Engineer: The target is a PD-(D/E)XK nuclease domain-containing protein, with this sequence: MGRETTTGRVLEEMILPALRRAGYTWTEQTCIGCRPGGRKHKVDLVVSREGQDRALLVSMKWQEASGTAEQKVPFEAMCLADALKEGSYGKAYLVLGGPGWTLRDWYVSGALQKRLVGADDVQVATLEAFVAKANQGKL

The starting minibinder is: MTKSEKFEKLLEELETKGYTLSRMRGAFLDLVLKYKTIPELQKIADEYVKEANEAETAEEEIAIILKKTKEAAEAVKKIEEAEQ

Predicted structure:
């Protein structure tokens, strides 16, 4: 039916309107391959528009208060980096929403990607920074 | 190249180049999303996602990609011919 999670509300209210205003198109909840262990790897959005070199991947994580979602950020960043190795996508965004990230500044600094193989084109961004970049058509 | 010619070229490449499933998927999504503001391509993209998410084998997913690429080529060609 509709999205009943915090991530779903953020997509509908903040992210998709910004994409639409800048002329992007997208698919939602899209399988792009498999994670380690064989489960399907679904991303929240695959995004493009005319003029974009290659489609972009977008995954979101929401953390309202400090908790276990913080540990999932390195795993998803690694999975996104793996997806980019095939050469099929131009960049991946891992979007952090909510106030609960104790490592927020470290994650958005790019330091995680230096510890990962092939993650140079994985960008970790705050929700606010991602929406601003999307509104400007600079994804 | 026209939009329909781009999809026709993609279909030929998907059938002949020996791509992995991952590359087939990415190439299809990249091209269809560039033109998804065309309503017929929006419908094709939405159907692709639903069918591909439900596919259980690589063979099923490959068949879906080929079918949707052909549908996209045909839909865009029809639009382009009507606009002459």
């Amino acid at each position: 039916m509709g999205r009943e999670t915090t991530t779903g509300r953020v997509l509908e209210e903040m992210i998709l309107p910004a994409l639409r205003r800048a002329g992007y198109t997208w698919t939602e909840q899209t399988c792009i391959g498999c994670r380690p262990g064989g489960r399907k790897h679904k991303v929240d959005l695959v995004v493009s528009r005319e003029g974009q070199d290659r489609a972009l991947l977008v995954s979101m994580k929401w953390q309202e208060a400090s908790g276990t979602a913080e540990q999932k950020v390195p795993f998803e960043a690694m999975c996104l980096a793996d997806a980019l190795k095939e050469g099929s996508y131009g960049k991946a965004y891992l979007v952090l929403g909510g106030p609960g990230w104790t490592l927020r500044d470290w994650y958005v600094s790019g330091a995680l990607q230096k510890r990962l193989v092939g993650a140079d084109d994985v960008q970790v961004a705050t929700l606010e920074a991602f929406v601003a970049k999307a509104n400007q058509g600079k994804l | 190249m026209t939009k329909s010619e781009k999809f026709e070229k993609l279909l030929e490449e998907l059938e002949t180049k020996g791509y992995t499933l991952s590359r087939m998927r990415g190439a299809f999504l990249d091209l269809v999303l560039k033109y998804k503001t065309i309503p017929e391509l929006q419908k094709i993209a939405d159907e692709y996602v639903k069918e591909a998410n439900e596919a259980e084998t690589a063979e099923e997913e490959i068949a879906i990609i080929l079918k949707k690429t052909k549908e996209a080529a045909e839909a865009v060609k029809k639009i382009e011919e009507a606009e002459q």

Analyst: Every structure and binding outcome here is computed rather than measured.

Engineer: The first round is D30Q/N53Q. In binder helix 2, Asp30 rests against target Arg54 and Ala55 and hydrogen-bonds to the Ala55 backbone. In helix 3, Asn53 bonds to target Gln29, Cys31 and Lys40. Does the pair improve binding, or is it a liability?

Analyst: Neither; it's predicted to be neutral, so the start remains the current lead. Gln30 adds bonds to target Ser48 and Gln52, while Gln53 loses the one to Cys31. The gains and losses may cancel.

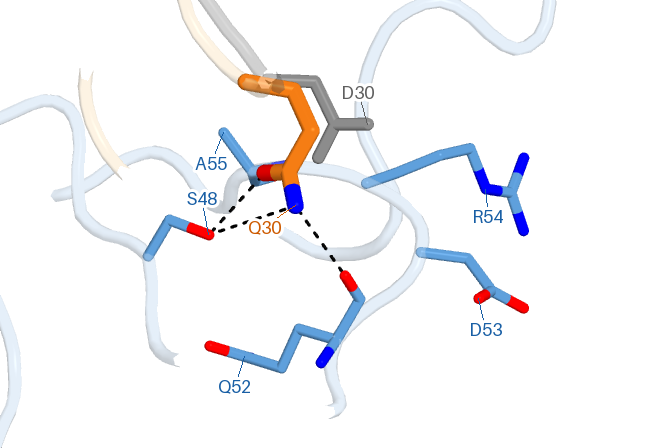
D30Q is shown with the old side chain gray, the new one orange, and target residues including Ser48, Gln52 and Ala55 blue. These views use one predicted model apiece and draw its polar contacts as dashes; the discussion ignores those that don't recur across predictions.

Engineer: Binder Ala45, in helix 3, just grazes target Thr27. Would A45E be expected to raise or lower binding?

Analyst: Lower it, most likely, and by a lot. Glu45 gains a hydrogen bond to target Thr27, so the contacts don't readily explain the drop. Partly burying a charge may cost more than the bond returns.

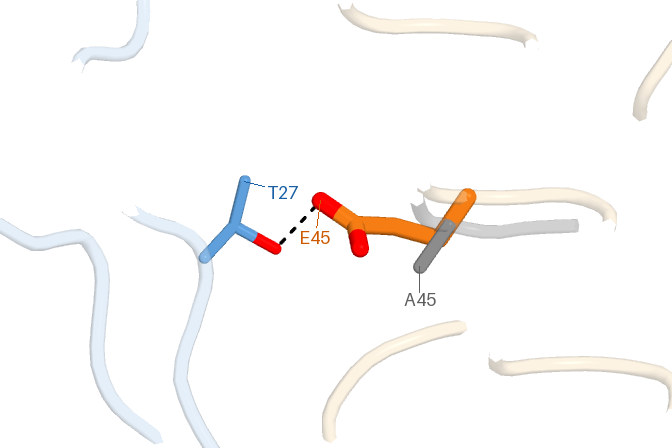
A45E is shown beside target Thr27.

Engineer: In binder helix 2, Arg25 lies against target Ile32 and bonds to its backbone, while Leu29 brushes target Thr27, Thr30 and Tyr89. Is R25N/L29V a weaker or stronger partner?

Analyst: Far weaker, the prediction suggests, with no reliable bound arrangement. Both side chains shorten and may no longer reach the target, but neither can be blamed alone.

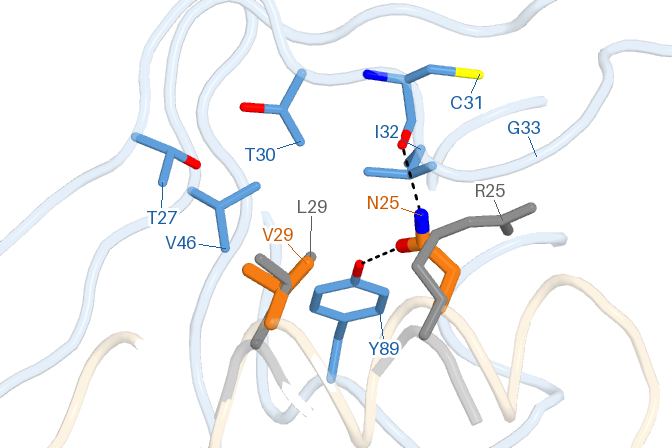
R25N/L29V is shown with target residues including Thr30, Ile32 and Tyr89.

Engineer: Does D30K, which reverses the binder's charge next to target Arg54 and Ala55, damage the interface?

Analyst: No, predicted binding holds. Lys30 gives up those contacts and leans on target Asp53, whose opposite charge may compensate.

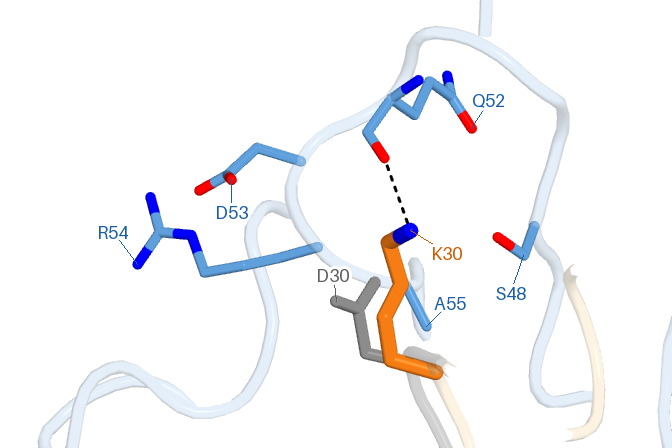
D30K is shown near target Asp53, Arg54 and Ala55.

Engineer: Binder Leu33, in helix 2, nestles against target Thr25, Trp26, Val46, Val47 and Ser48, and its backbone bonds to Thr25. With L33K, does the binder become less sticky?

Analyst: Yes, much less sticky in the prediction, which cannot place it with confidence. This patch of strands probably needs a nonpolar side chain and resists a buried charge.

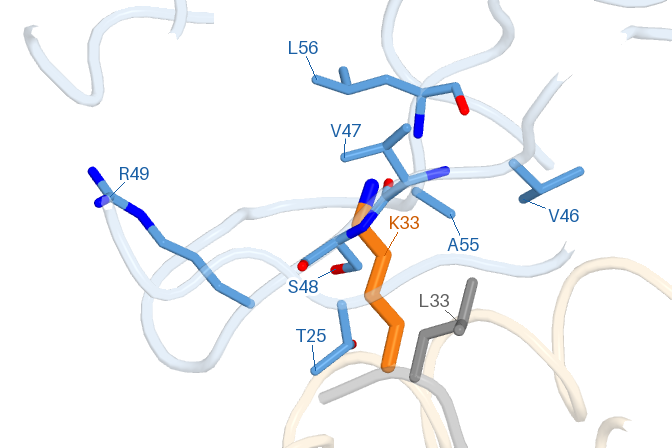
L33K, laid onto the earlier design's pose, is shown near target Thr25, Val46 and Ser48.

Engineer: Next along helix 2, Lys34 touches target Arg49 and Glu50 and bonds to the backbones of Gln52 and Asp53 in the same loop. Is K34R an improvement or a liability?

Analyst: It improves predicted binding and becomes the current lead. Arg34 keeps the bonds to target Gln52 and Asp53, and its backbone now pairs with that of Glu50. Arginine's broad tip, rich in hydrogen-bond donors, may suit the loop's carbonyls better.

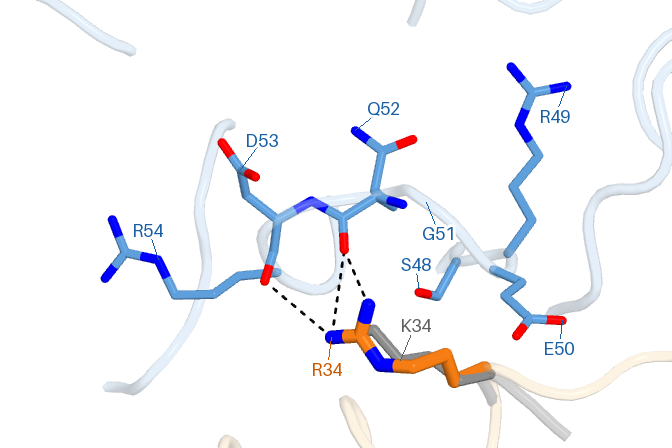
K34R is shown with target residues including Glu50, Gln52 and Asp53.

Engineer: In binder helix 3, Gln42 bonds to the backbone of target Trp26, and Val49 sits on target Thr27 and Thr30. Relative to the current lead, would Q42K/V49T raise or lower binding?

Analyst: Neither; it's expected to stay about the same, so the pair isn't kept. Lys42 preserves the bond and adds contact with target Thr25, while Thr49 retains only Thr30. Lysine can still donate a hydrogen bond and threonine is shaped like valine, which may explain the tolerance.

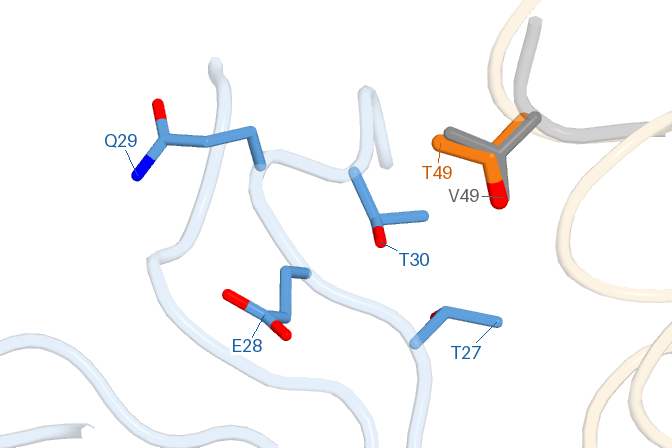
V49T is shown near target Thr27 and Thr30.

Engineer: Binder Arg25 now bonds to the backbones of target Cys31 and Ile32 and still lies against Ile32. Is the R25Y variant a weaker or stronger partner?

Analyst: Weaker, it appears from the model. Tyr25 covers target Cys31, Ile32 and Gly33 but loses the hydrogen bonds, suggesting that ring packing cannot replace them.

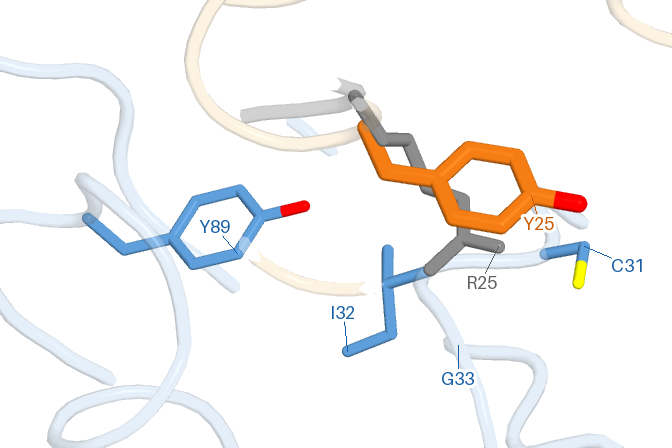
R25Y is shown with target Cys31, Ile32, Gly33 and Tyr89.

Engineer: Ala55, in a binder loop, is only just in reach of target Lys40. Does A55V harm the interface?

Analyst: No, computed binding holds, and the current lead stands. Val55 bonds to target Lys40 through its own backbone, so the side chain probably matters little.

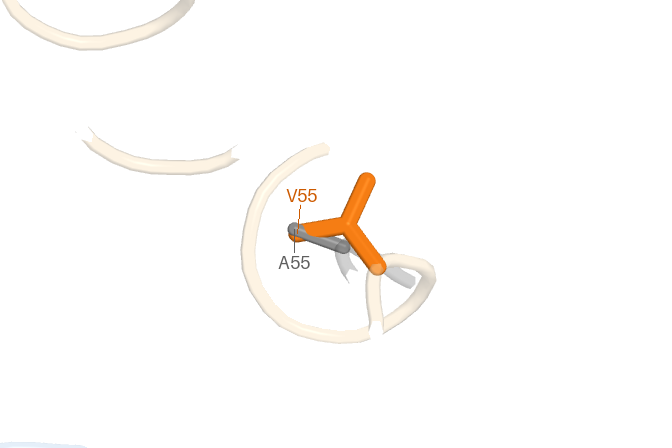
A55V is shown with no target residue close enough to draw.

Engineer: Binder Asn53 bonds to the backbone of target Gln29, and its own backbone bonds to target Lys40. Does N53W make the binder less sticky?

Analyst: Yes, it's predicted to be less sticky. Trp53 keeps the Lys40 bond and presses on target Cys31 and Lys42, but loses Gln29. Glutamine kept that bond in the earlier neutral pair, so an amide seems to suit this strand edge.

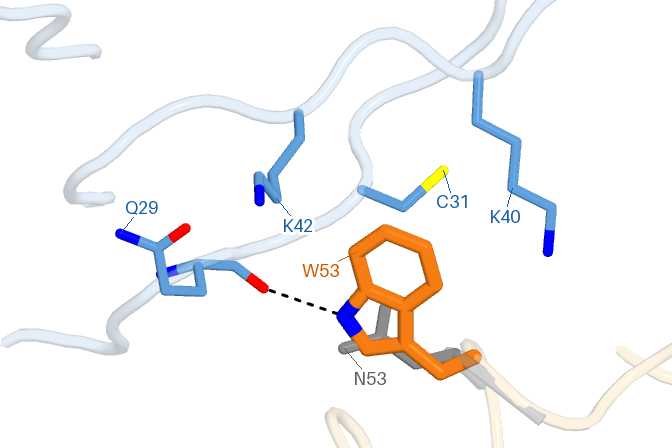
N53W is shown with target Gln29, Cys31, Lys40 and Lys42.

Engineer: Lys36, in the binder loop after helix 2, bonds to the backbone of target Arg20 and touches target Gly23 and Thr25. Does K36T help, or is it a liability?

Analyst: It's a large predicted liability. Thr36 hardly reaches target Thr25, and binder Leu33 and Arg34 lose contacts too. Threonine branches close to the backbone, which may unsettle this loop and its neighbors.

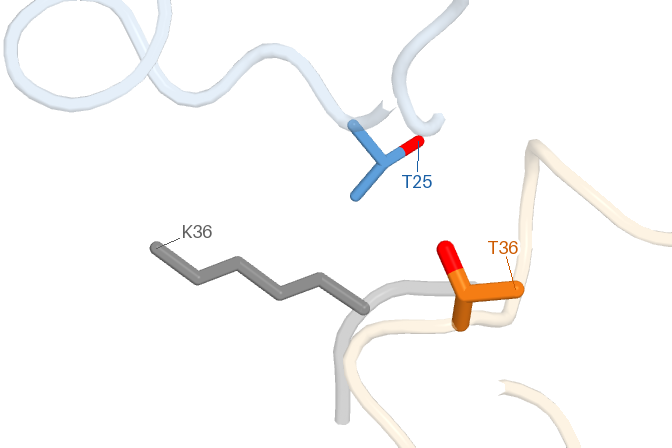
K36T is shown near target Thr25, with the old binder laid onto the new pose.

Engineer: In the current lead, Leu33 contacts target Thr25, Trp26, Thr27 and Val46. Would L33F raise or lower binding?

Analyst: Lower it sharply, by the prediction, and no convincing complex emerges. Phenylalanine is nonpolar too, but its rigid ring is probably too bulky here.

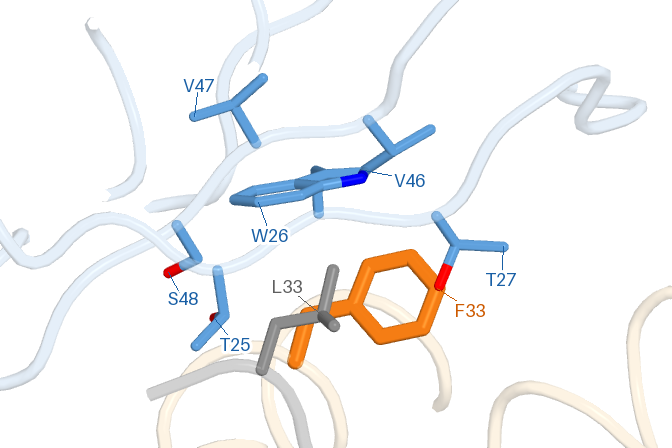
L33F is shown near target Thr25, Trp26, Thr27 and Val46.

Engineer: Binder Asp30 still touches target Arg54 and bonds to the Ala55 backbone. Does D30S make a weaker or stronger partner?

Analyst: Stronger, as modelled, and it joins K34R in the current lead. Ser30 keeps both contacts and also settles against target Ala55, while binder Arg34 gains contact with target Asp53. A compact, uncharged polar group may fit more snugly.

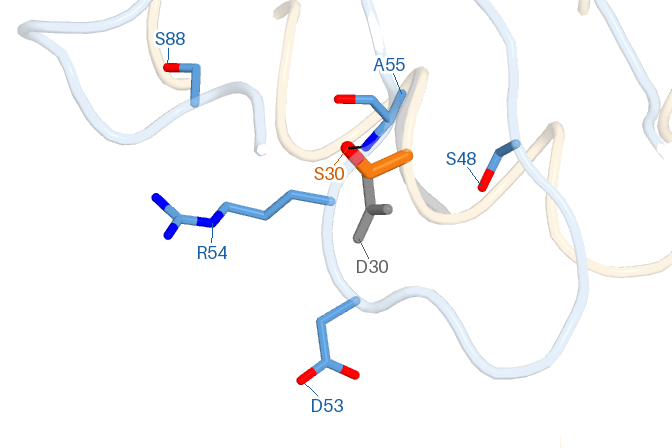
D30S is shown near target Asp53, Arg54 and Ala55.

Engineer: Binder Ser22, in helix 2, touches target Glu86, and Lys36 still reaches target Arg20, Gly23 and Thr25. Does S22N/K36A damage the interface?

Analyst: No, it's predicted to benefit binding, and both substitutions enter the current lead. The Asn22 backbone bonds to target Ser88, while Ala36 keeps only Thr25. Neither earns the credit alone, but lysine looks dispensable here, so threonine's problem may have been its shape.

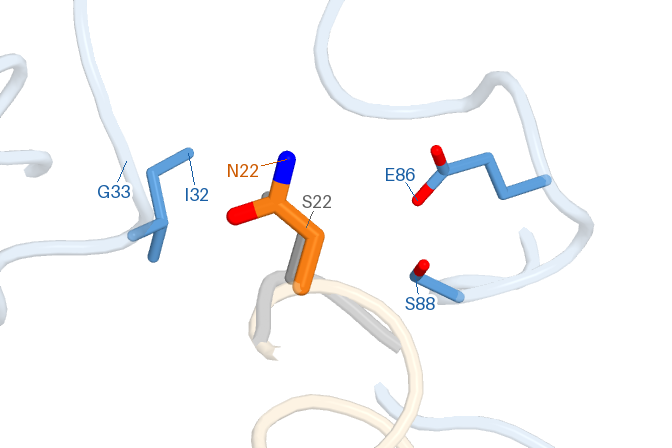
S22N is shown with target Ile32, Gly33, Glu86 and Ser88.

Engineer: Binder Leu33 sits on target Trp26, Thr27 and Val46, and Gln42 bonds to the target's Trp26 backbone. With L33A/Q42K, does the binder lose stickiness?

Analyst: Yes, the predicted loss is large. Ala33 keeps its backbone bond to target Thr25 but packs only against Val46, and Lys42 finds no lasting contact. Q42K was tolerated in another pair, so the lost leucine bulk is the likelier cause, though it isn't isolated.

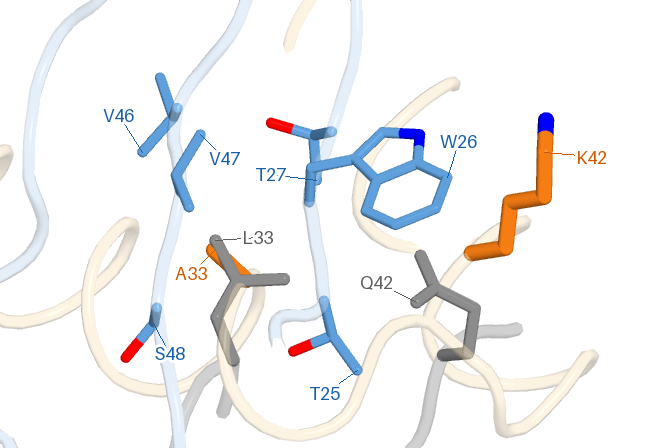
L33A/Q42K is shown near target Thr25, Trp26, Thr27 and Val46.

Engineer: Binder Ser30 lies against target Arg54 and Ala55, bonding to the latter's backbone. Is S30N a gain or a liability?

Analyst: Neither; it's computed to be neutral, so serine stays. Asn30 bonds to the backbones of target Ala55 and Ser88 but leaves Arg54. That fits a preference for small, uncharged polar residues.

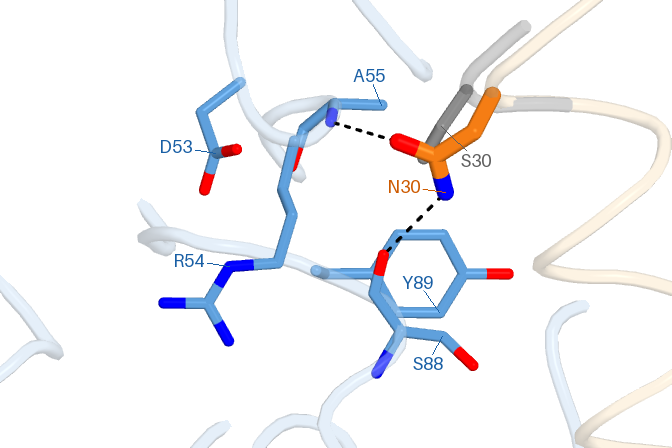
S30N is shown near target Arg54, Ala55 and Ser88.

Engineer: L33I reshapes the binder side chain resting on target Trp26, Thr27 and Val46. Would it raise or lower binding?

Analyst: Neither; binding is expected to stay much the same, and leucine remains. Ile33 keeps those contacts and adds packing against target Thr25, Val47 and Ser48. Matching leucine's size and nonpolar character seems to be enough.

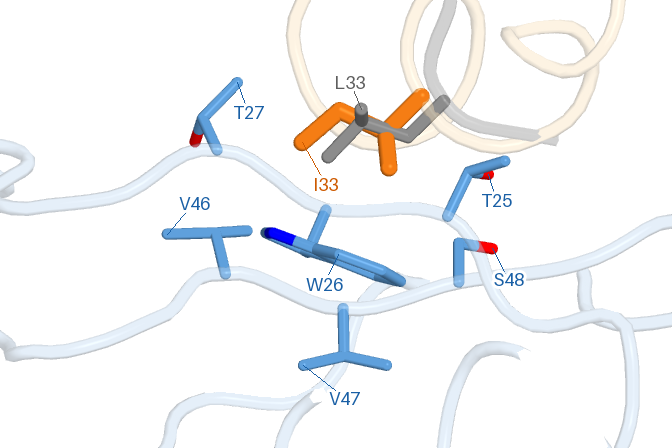
L33I is shown with target Thr25 through Thr27 and Val46 through Ser48.

Engineer: Which design is best overall?

Analyst: The one carrying S22N/D30S/K34R/K36A, which has a confidently modelled interface and is predicted to bind far better than the start: MTKSEKFEKLLEELETKGYTLNRMRGAFLSLVLRYATIPELQKIADEYVKEANEAETAEEEIAIILKKTKEAAEAVKKIEEAEQ

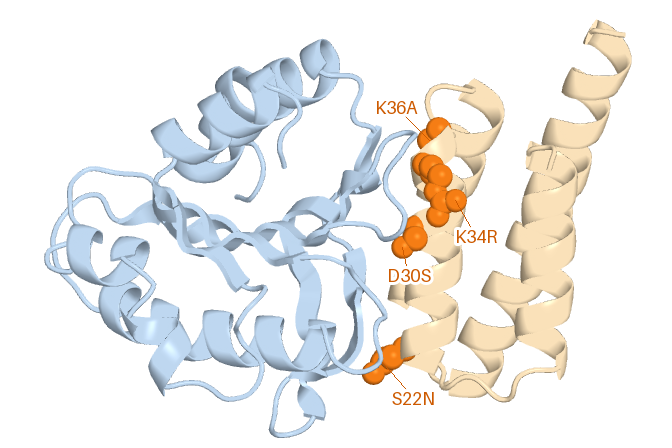
The whole final complex is shown with the target pale blue, the binder pale orange, and side chains that differ from the start as orange spheres.

Engineer: What does this target want from a binder?

Analyst: The predictions favor a nonpolar anchor surrounded by hydrogen bonds to the target's backbone. The anchor is leucine or isoleucine at binder position 33, against target Trp26, Thr27 and Val46. Around it, they favor arginine at 34 for the target loop from Glu50 to Asp53, arginine at 25 for target Ile32, serine or asparagine at 30 for target Ala55, and an amide at 53 for target Gln29. Binder Asn22 and Ala36 are supported only as a pair.

They disfavor a charge or a ring at binder position 33, and probably a much smaller residue too. They also weigh against tyrosine at 25, tryptophan at 53, threonine at 36, glutamate at 45, and shortening 25 and 29 together.